# A nanobody against an Imm33 domain-containing protein

The target, an immunity protein Imm33 domain-containing protein from the Terrabacteria group: MTGSEIKRLISSNEGCIATDRITVDGCKVGFMYREEPYQNGNPDSGWRFMAGDEDDEYMNNAANHSVYQVNTICNYDSEIIPLLNSEPGIAYIRDENGRFIRDEEWETPKD

The starting nanobody: EVQLLESGGGEVQPGGSLRLSCAASGFTLSNYHMSWYRQAPGKQREWVSTIFPFGDTYYAESVKGRFTISRDNAKNTLYLQMSSLRAEDTAVYYCARNDLGWDGKPTEENVDVWGQGTLVTVKP

In silico complex, binder last:
Amino acid sequence: MTGSEIKRLISSNEGCIATDRITVDGCKVGFMYREEPYQNGNPDSGWRFMAGDEDDEYMNNAANHSVYQVNTICNYDSEIIPLLNSEPGIAYIRDENGRFIRDEEWETPKD
Amino acid sequence: EVQLLESGGGEVQPGGSLRLSCAASGFTLSNYHMSWYRQAPGKQREWVSTIFPFGDTYYAESVKGRFTISRDNAKNTLYLQMSSLRAEDTAVYYCARNDLGWDGKPTEENVDVWGQGTLVTVKP
């Protein structure tokens, strides 16, 4: 999706990380979690997005991830928008009916 | 002038530890994807680890669990903490900066600044 195709769906200019499964392969967000935003002045929202089908080898490869504005990921899957104000430490998984439910057993990944 | 300067290499016994440093000058390290690569004699250079501007870290399978990438933004310095070293870790280690841009991929093709390298030798 090119810059001319990206619409302003949210007012925030904050960034996130998403896997290529979403932005290259066109999958919807299947799992999302929010870390504490990085606090050195970088515009990190803390959000991390993935399709949910990535295996460990895929996730371990830095080349399968990119930095985006959160607004960009909203263009790929607008159903994330109501969840974006959630506190850091929260995660959501998309169930078989396509609805996001809170993943209360998830723990923030260690860096 | 943009520069990367590695240090901390040396000789170590198998199972030992070393900490590599990469001092960056001329740019703010935390605005870029920063990586370590290594090249053993007669082999292709290989990716070791990357830290994203937001602090997320990634590791090659061969080093995961043994190496830790980190940075000190106040000192503008990248680190690689290596432990449980093996003979196959012997290589010249390079600090690398990826090209500007949030949508830039942290791949070798997108590296625009390399350090001179520091040699790590793990004795057989």
């Amino acid at each position: 999706m090119t810059g001319s195709e990206i619409k302003r769906l949210i007012s925030s200019n904050e960034g996130c990380i998403a896997t290529d499964r979403i932005t290259v392969d066109g999958c919807k967000v299947g799992f999302m979690y929010r870390e504490e935003p990085y606090q050195n002045g970088n515009p990190d929202s803390g959000w991390r997005f993935m399709a949910g089908d990535e295996d460990d080898e895929y996730m371990n490869n830095a080349a399968n991830h990119s930095v985006y504005q959160v607004n960009t990921i909203c263009n790929y899957d607008s159903e994330i928008i109501p969840l974006l104000n959630s506190e850091p430490g929260i995660a959501y998984i998309r169930d078989e009916n396509g609805r996001f439910i809170r993943d209360e057993e998830w723990e923030t990944p260690k860096d | 002038e943009v520069q990367l300067l590695e240090s901390g290499g040396g000789e170590v016994q198998p199972g030992g530890s070393l900490r590599l440093s990469c001092a960056a000058s001329g740019f703010t390290l935390s605005n870029y994807h920063m990586s370590w690569y290594r090249q053993a004699p007669g082999k292709q250079r290989e990716w070791v680890s990357t830290i994203f501007p937001f602090g997320d870290t990634y590791y090659a399978e061969s080093v995961k669990g043994r190496f830790t990438i980190s940075r000190d933004n106040a000192k503008n310095t990248l680190y690689l903490q290596m432990s449980s070293l093996r003979a196959e870790d012997t290589a010249v280690y390079y600090c690398a900066r990826n090209d500007l841009g949030w949508d830039g991929k942290p791949t070798e093709e997108n590296v625009d600044v390399w350090g001179q390298g520091t040699l790590v030798t793990v004795k057989p």

The site centres on target strand residues G15–I17, R48 and H65–Q69, flanked by the Y38–D44 loop, the N61–A63 loop and a helix carrying D20. The nanobody lays CDR2 across the strands, with CDR1 beside the first loop and CDR3 reaching toward the helix. Numbering is sequential along each chain, not an antibody scheme.

All structures and shifts in binding here come from computation, not experiment. Mutations are always in the binder, and each candidate is compared with the working design, the best so far.

## CDR2 and its neighbours over the central strands

The first candidate, N31→Q/D56→Y, is predicted to bind much more weakly. Binder N31 only grazes the target, whereas D56 packs against target I17 and forms a salt bridge with R48. No reliable pose emerges, but losing that charge pair is the likelier cause.

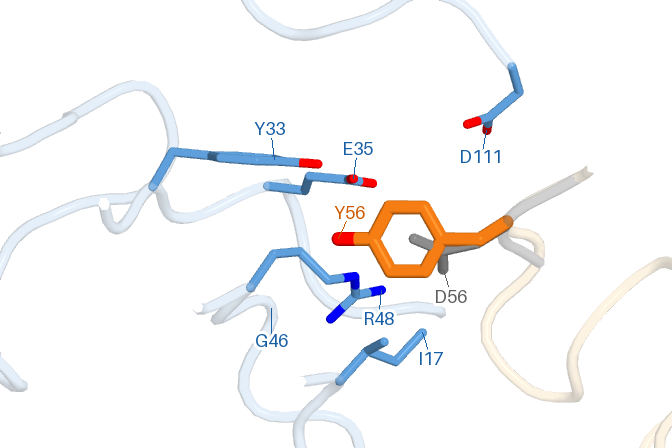
D56→Y overlaid on the earlier pose near target I17, E35 and R48, with the old side chain gray, the new one orange and target residues blue. The close-ups each come from a single predicted structure, whose polar contacts are dashed; some don't hold up in repeat predictions, and the text doesn't count them.

S30→E/Y58→L/Y59→L also gives far weaker predicted binding. Originally, binder S30 hydrogen-bonds to target N40 and N42, binder Y58 rests on target A62 and H65, and binder Y59 is peripheral. The candidate cannot be placed confidently, so the damage is hard to assign.

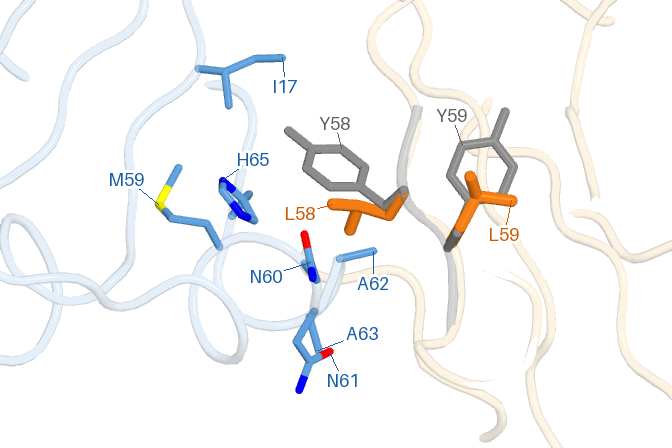
Y58→L/Y59→L overlaid on the earlier pose near target N60, A62 and H65.

With P53→R/F54→P, the nanobody is expected to bind much more weakly. Binder P53 makes a backbone hydrogen bond to target N42, and binder F54 fills a pocket lined by target G15–I17, N42–D44, R48 and V67. No convincing pose remains. Removing the ring and shifting the proline could both empty the pocket and distort the loop.

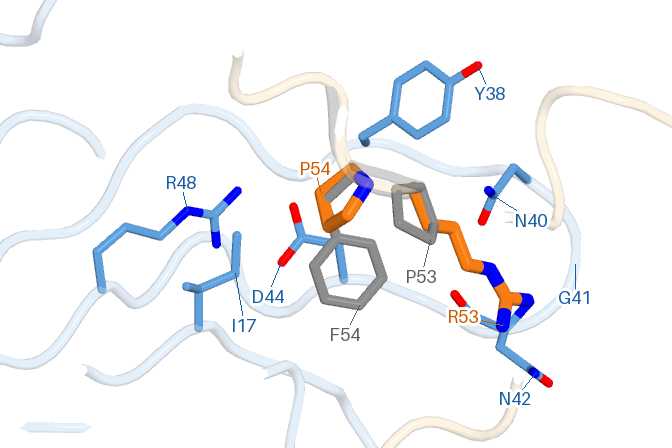
P53→R/F54→P beside target I17, N42, D44 and R48.

P53→I/Y58→F is predicted to bind more tightly and becomes the working design. The backbone hydrogen bond from binder position 53 moves from target N42 to N40, while binder N31 picks up target N42. Binder F58 keeps target A62 and H65 and adds N60, so the hydroxyl seems dispensable. Releasing the proline may let the loop settle, though the two mutations cannot be separated.

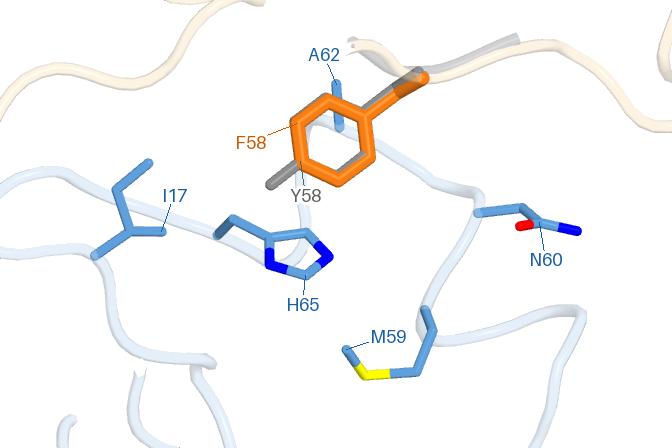
Y58→F beside target N60, A62 and H65.

For H33→Y/F52→L, the prediction is much weaker binding. Binder H33 hardly reaches target V67, but binder F52 spans target I17 and H65–V67. Leucine may cover that surface poorly, or tyrosine may crowd it; there is no dependable pose to tell us which.

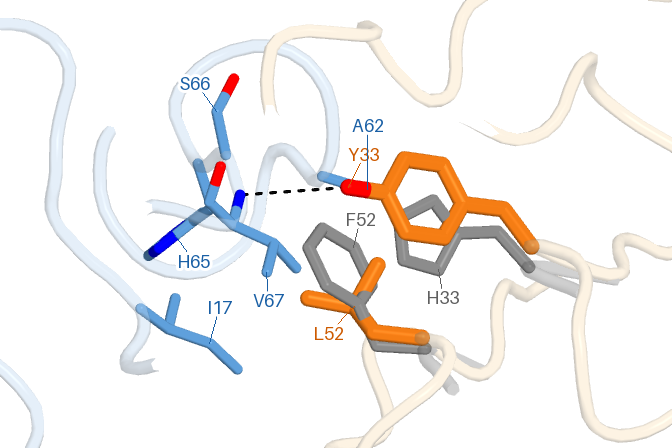
H33→Y/F52→L near target I17, H65, S66 and V67.

Next, F54→L/D56→H is modelled to bind far more weakly. Binder L54 retains part of the pocket but loses target G15, N42 and R48. Binder H56 still touches target I17 but gives up the salt bridge, and two CDR1 hydrogen bonds disappear. Poorer filling and lost charge pairing probably both contribute.

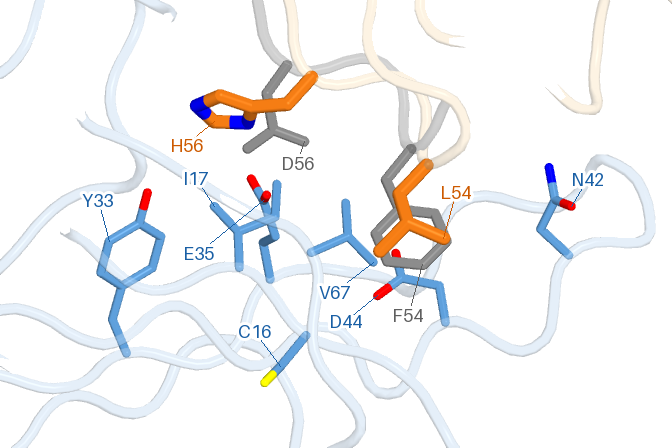
F54→L/D56→H among target C16, I17, D44 and V67.

N31→D/I53→V/W102→F is predicted to bind more weakly. Binder positions 31 and 53 keep their hydrogen bonds to target N42 and N40, respectively. The visible loss is in CDR3, where W102 lies against target G15, V67 and Y68 but F102 makes no lasting contact, suggesting that the larger ring supplies useful reach.

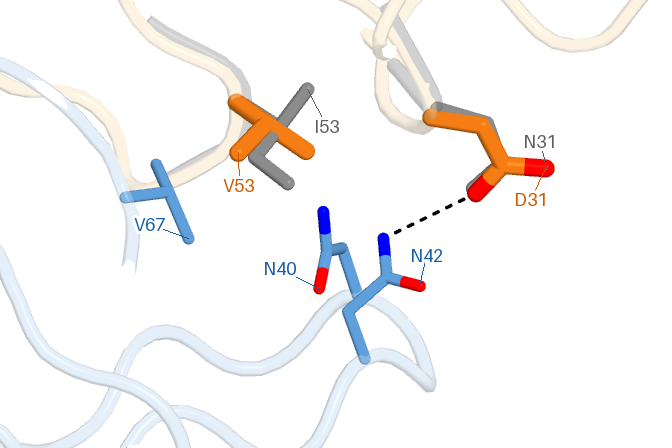
N31→D/I53→V near target N40, N42 and V67.

Predicted binding weakens sharply with H33→F/F54→K. Binder H33 has little contact to lose, while lysine at 54 would replace a well-packed ring with a positive charge beside target R48. That is a plausible penalty, although no trustworthy pose shows it.

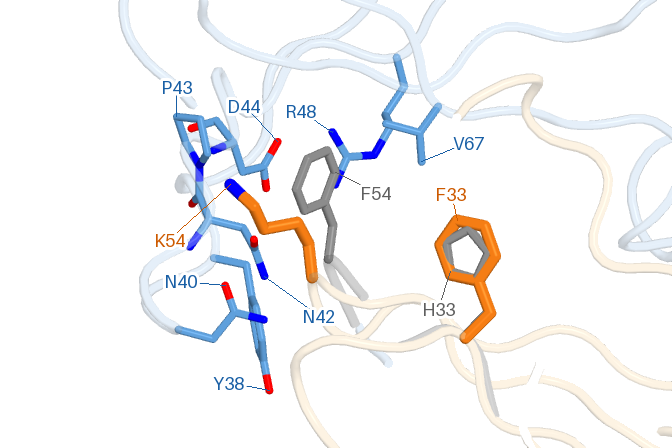
H33→F/F54→K overlaid on the earlier pose near target D44, R48 and V67.

The candidate F52→L/F54→Y/F58→M is likewise expected to bind much more weakly. It alters all three CDR2 phenylalanines, which together cover the target from the I17 pocket to A62. Losing two rings may undo that fit, but the pose is too uncertain to single out a mutation.

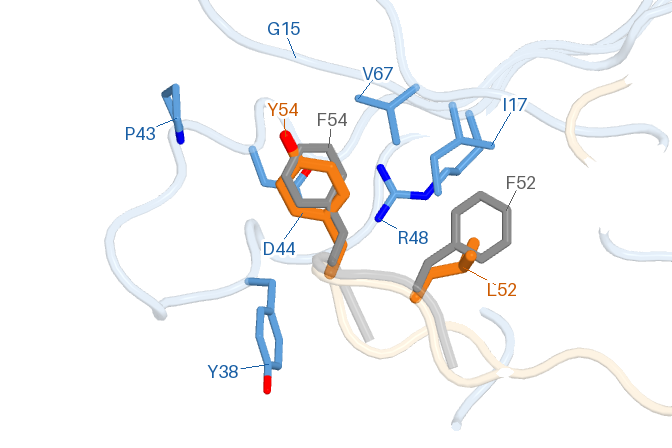
F52→L/F54→Y overlaid on the earlier pose near target I17, P43, R48 and V67.

## The target's Y38 loop and the CDR3 edge

G55→E/G104→E is predicted to bind more tightly, and both mutations carry forward. Where G55 only brushes target Y38, binder E55 packs against the ring and hydrogen-bonds to target N40. Binder E104 stays marginal, but its neighbour D103 gains a backbone-to-backbone hydrogen bond with target V67. Some hydrogen bonds are lost, including binder R71 to target Y38. Replacing either glycine could also steady its loop.

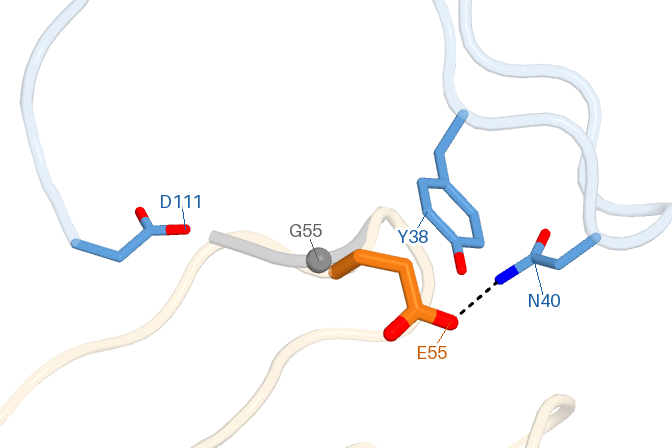
G55→E near target Y38, N40 and D111.

With E55→Q/D56→M, computed binding is much weaker. Binder Q55 keeps target Y38 but loses the hydrogen bond to N40, and binder M56 touches target I17 and R48 without a salt bridge. Other contacts shift too, but packing alone seems a poor substitute for the two carboxylates.

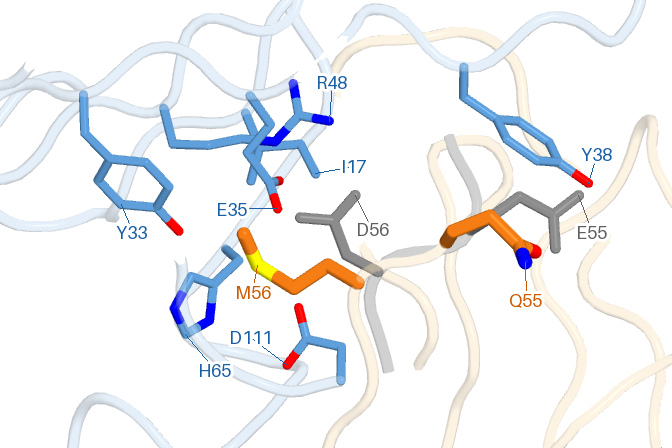
E55→Q/D56→M beside target I17, E35, Y38 and R48.

T50→W/D103→V/K105→N is predicted to bind far more weakly. In the working design, T50 sits against target A62, binder D103 against target V67 and Y68, and binder K105 pairs with target D20 and hydrogen-bonds to S66. The candidate has no reliable pose; crowding at 50 and loss of the salt bridge are both reasonable suspects.

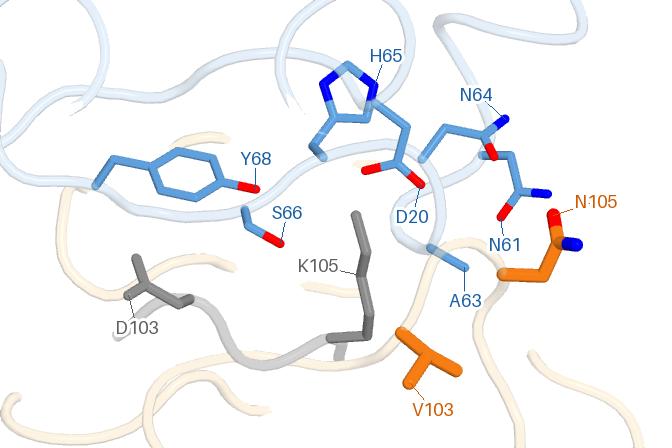
D103→V/K105→N overlaid on the earlier pose near target D20, S66 and Y68.

L29→I/T107→R leaves predicted binding about the same and is not kept. Binder position 29 makes no persistent contact either way, and arginine at 107, like threonine, merely skims target A63.

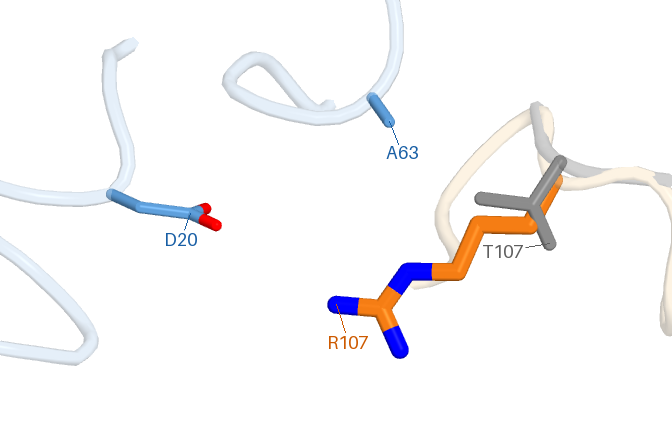
T107→R near target D20 and A63.

E55→G/D103→N is expected to bind more weakly. Restoring glycine removes the packing on target Y38 and the hydrogen bond to N40, and binder S30 and I53 lose their bonds to target N42. Binder N103 preserves the contacts of aspartate, which points toward position 55, though a charge effect at 103 remains possible.

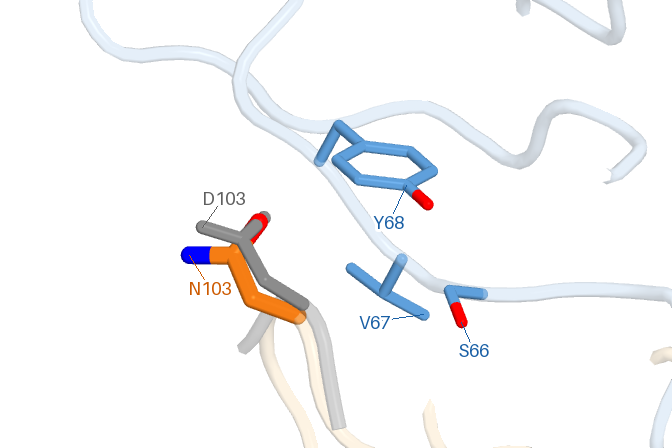
D103→N beside target S66, V67 and Y68.

Weaker binding is also predicted for F54→Y/D103→N. Binder N103 again holds its contacts, and Y54 keeps the whole pocket while adding a hydrogen bond to the backbone of target P43. Nearby, however, the binder trades bonds to target N40 and N42 for bonds to Y38. The hydroxyl may disturb the fit against this loop, or the lost charge at 103 may matter.

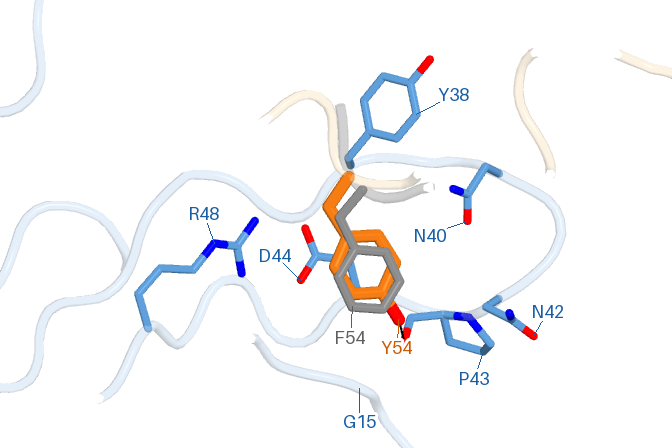
F54→Y among target G15, N42, P43, D44 and R48.

## CDR3 at the target's D20 helix

L100→G/K105→R/T107→R is predicted to bind more tightly and becomes the working design. Binder R105 keeps the salt bridge to target D20 and exchanges lysine's hydrogen bond to target S66 for bonds to T23 and Y68, as its broad guanidinium group allows. Binder R107 now also pairs with target D20. Since it did not do so alongside L29→I, its role seems to depend on its neighbours. Binder position 100 makes no steady contact before or after, though glycine might help the loop adjust.

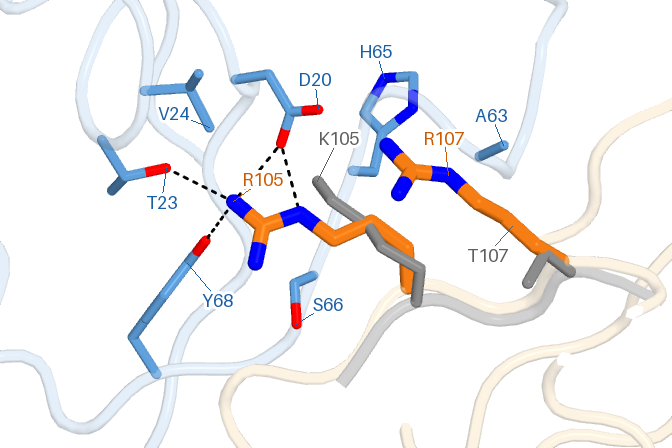
K105→R/T107→R beside target D20, T23, A63 and Y68.

## The whole interface

That candidate is the best overall and is predicted to bind much more tightly than the start, with a confidently modelled interface. It carries P53→I/G55→E/Y58→F/L100→G/G104→E/K105→R/T107→R.

Its sequence: EVQLLESGGGEVQPGGSLRLSCAASGFTLSNYHMSWYRQAPGKQREWVSTIFIFEDTFYAESVKGRFTISRDNAKNTLYLQMSSLRAEDTAVYYCARNDGGWDERPREENVDVWGQGTLVTVKP

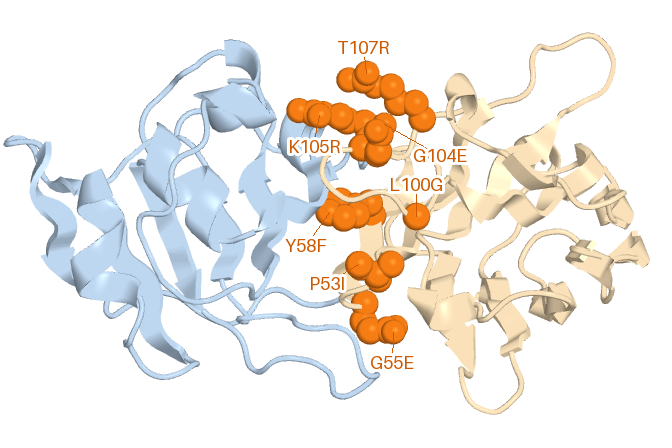
The final complex, with the target pale blue, the binder pale orange and side chains that differ from the start as orange spheres.

The predictions favor an aromatic core on the binder: F54 in the pocket between target I17 and the N42–D44 loop, F52 across target H65–V67, F58 on target A62 and H65, and W102 over target G15 and V67.

Around that core, they favor binder D56 facing target R48, binder E55 at target Y38 and N40, and arginines at binder 105 and 107 facing target D20. Backbone hydrogen bonds from binder I53 and D103 secure the edges.

They disfavor shrinking the core rings, putting a polar or charged group at binder 54, and removing the charges that meet target R48 and D20. Because every candidate combines mutations, these preferences are better supported as a pattern than position by position.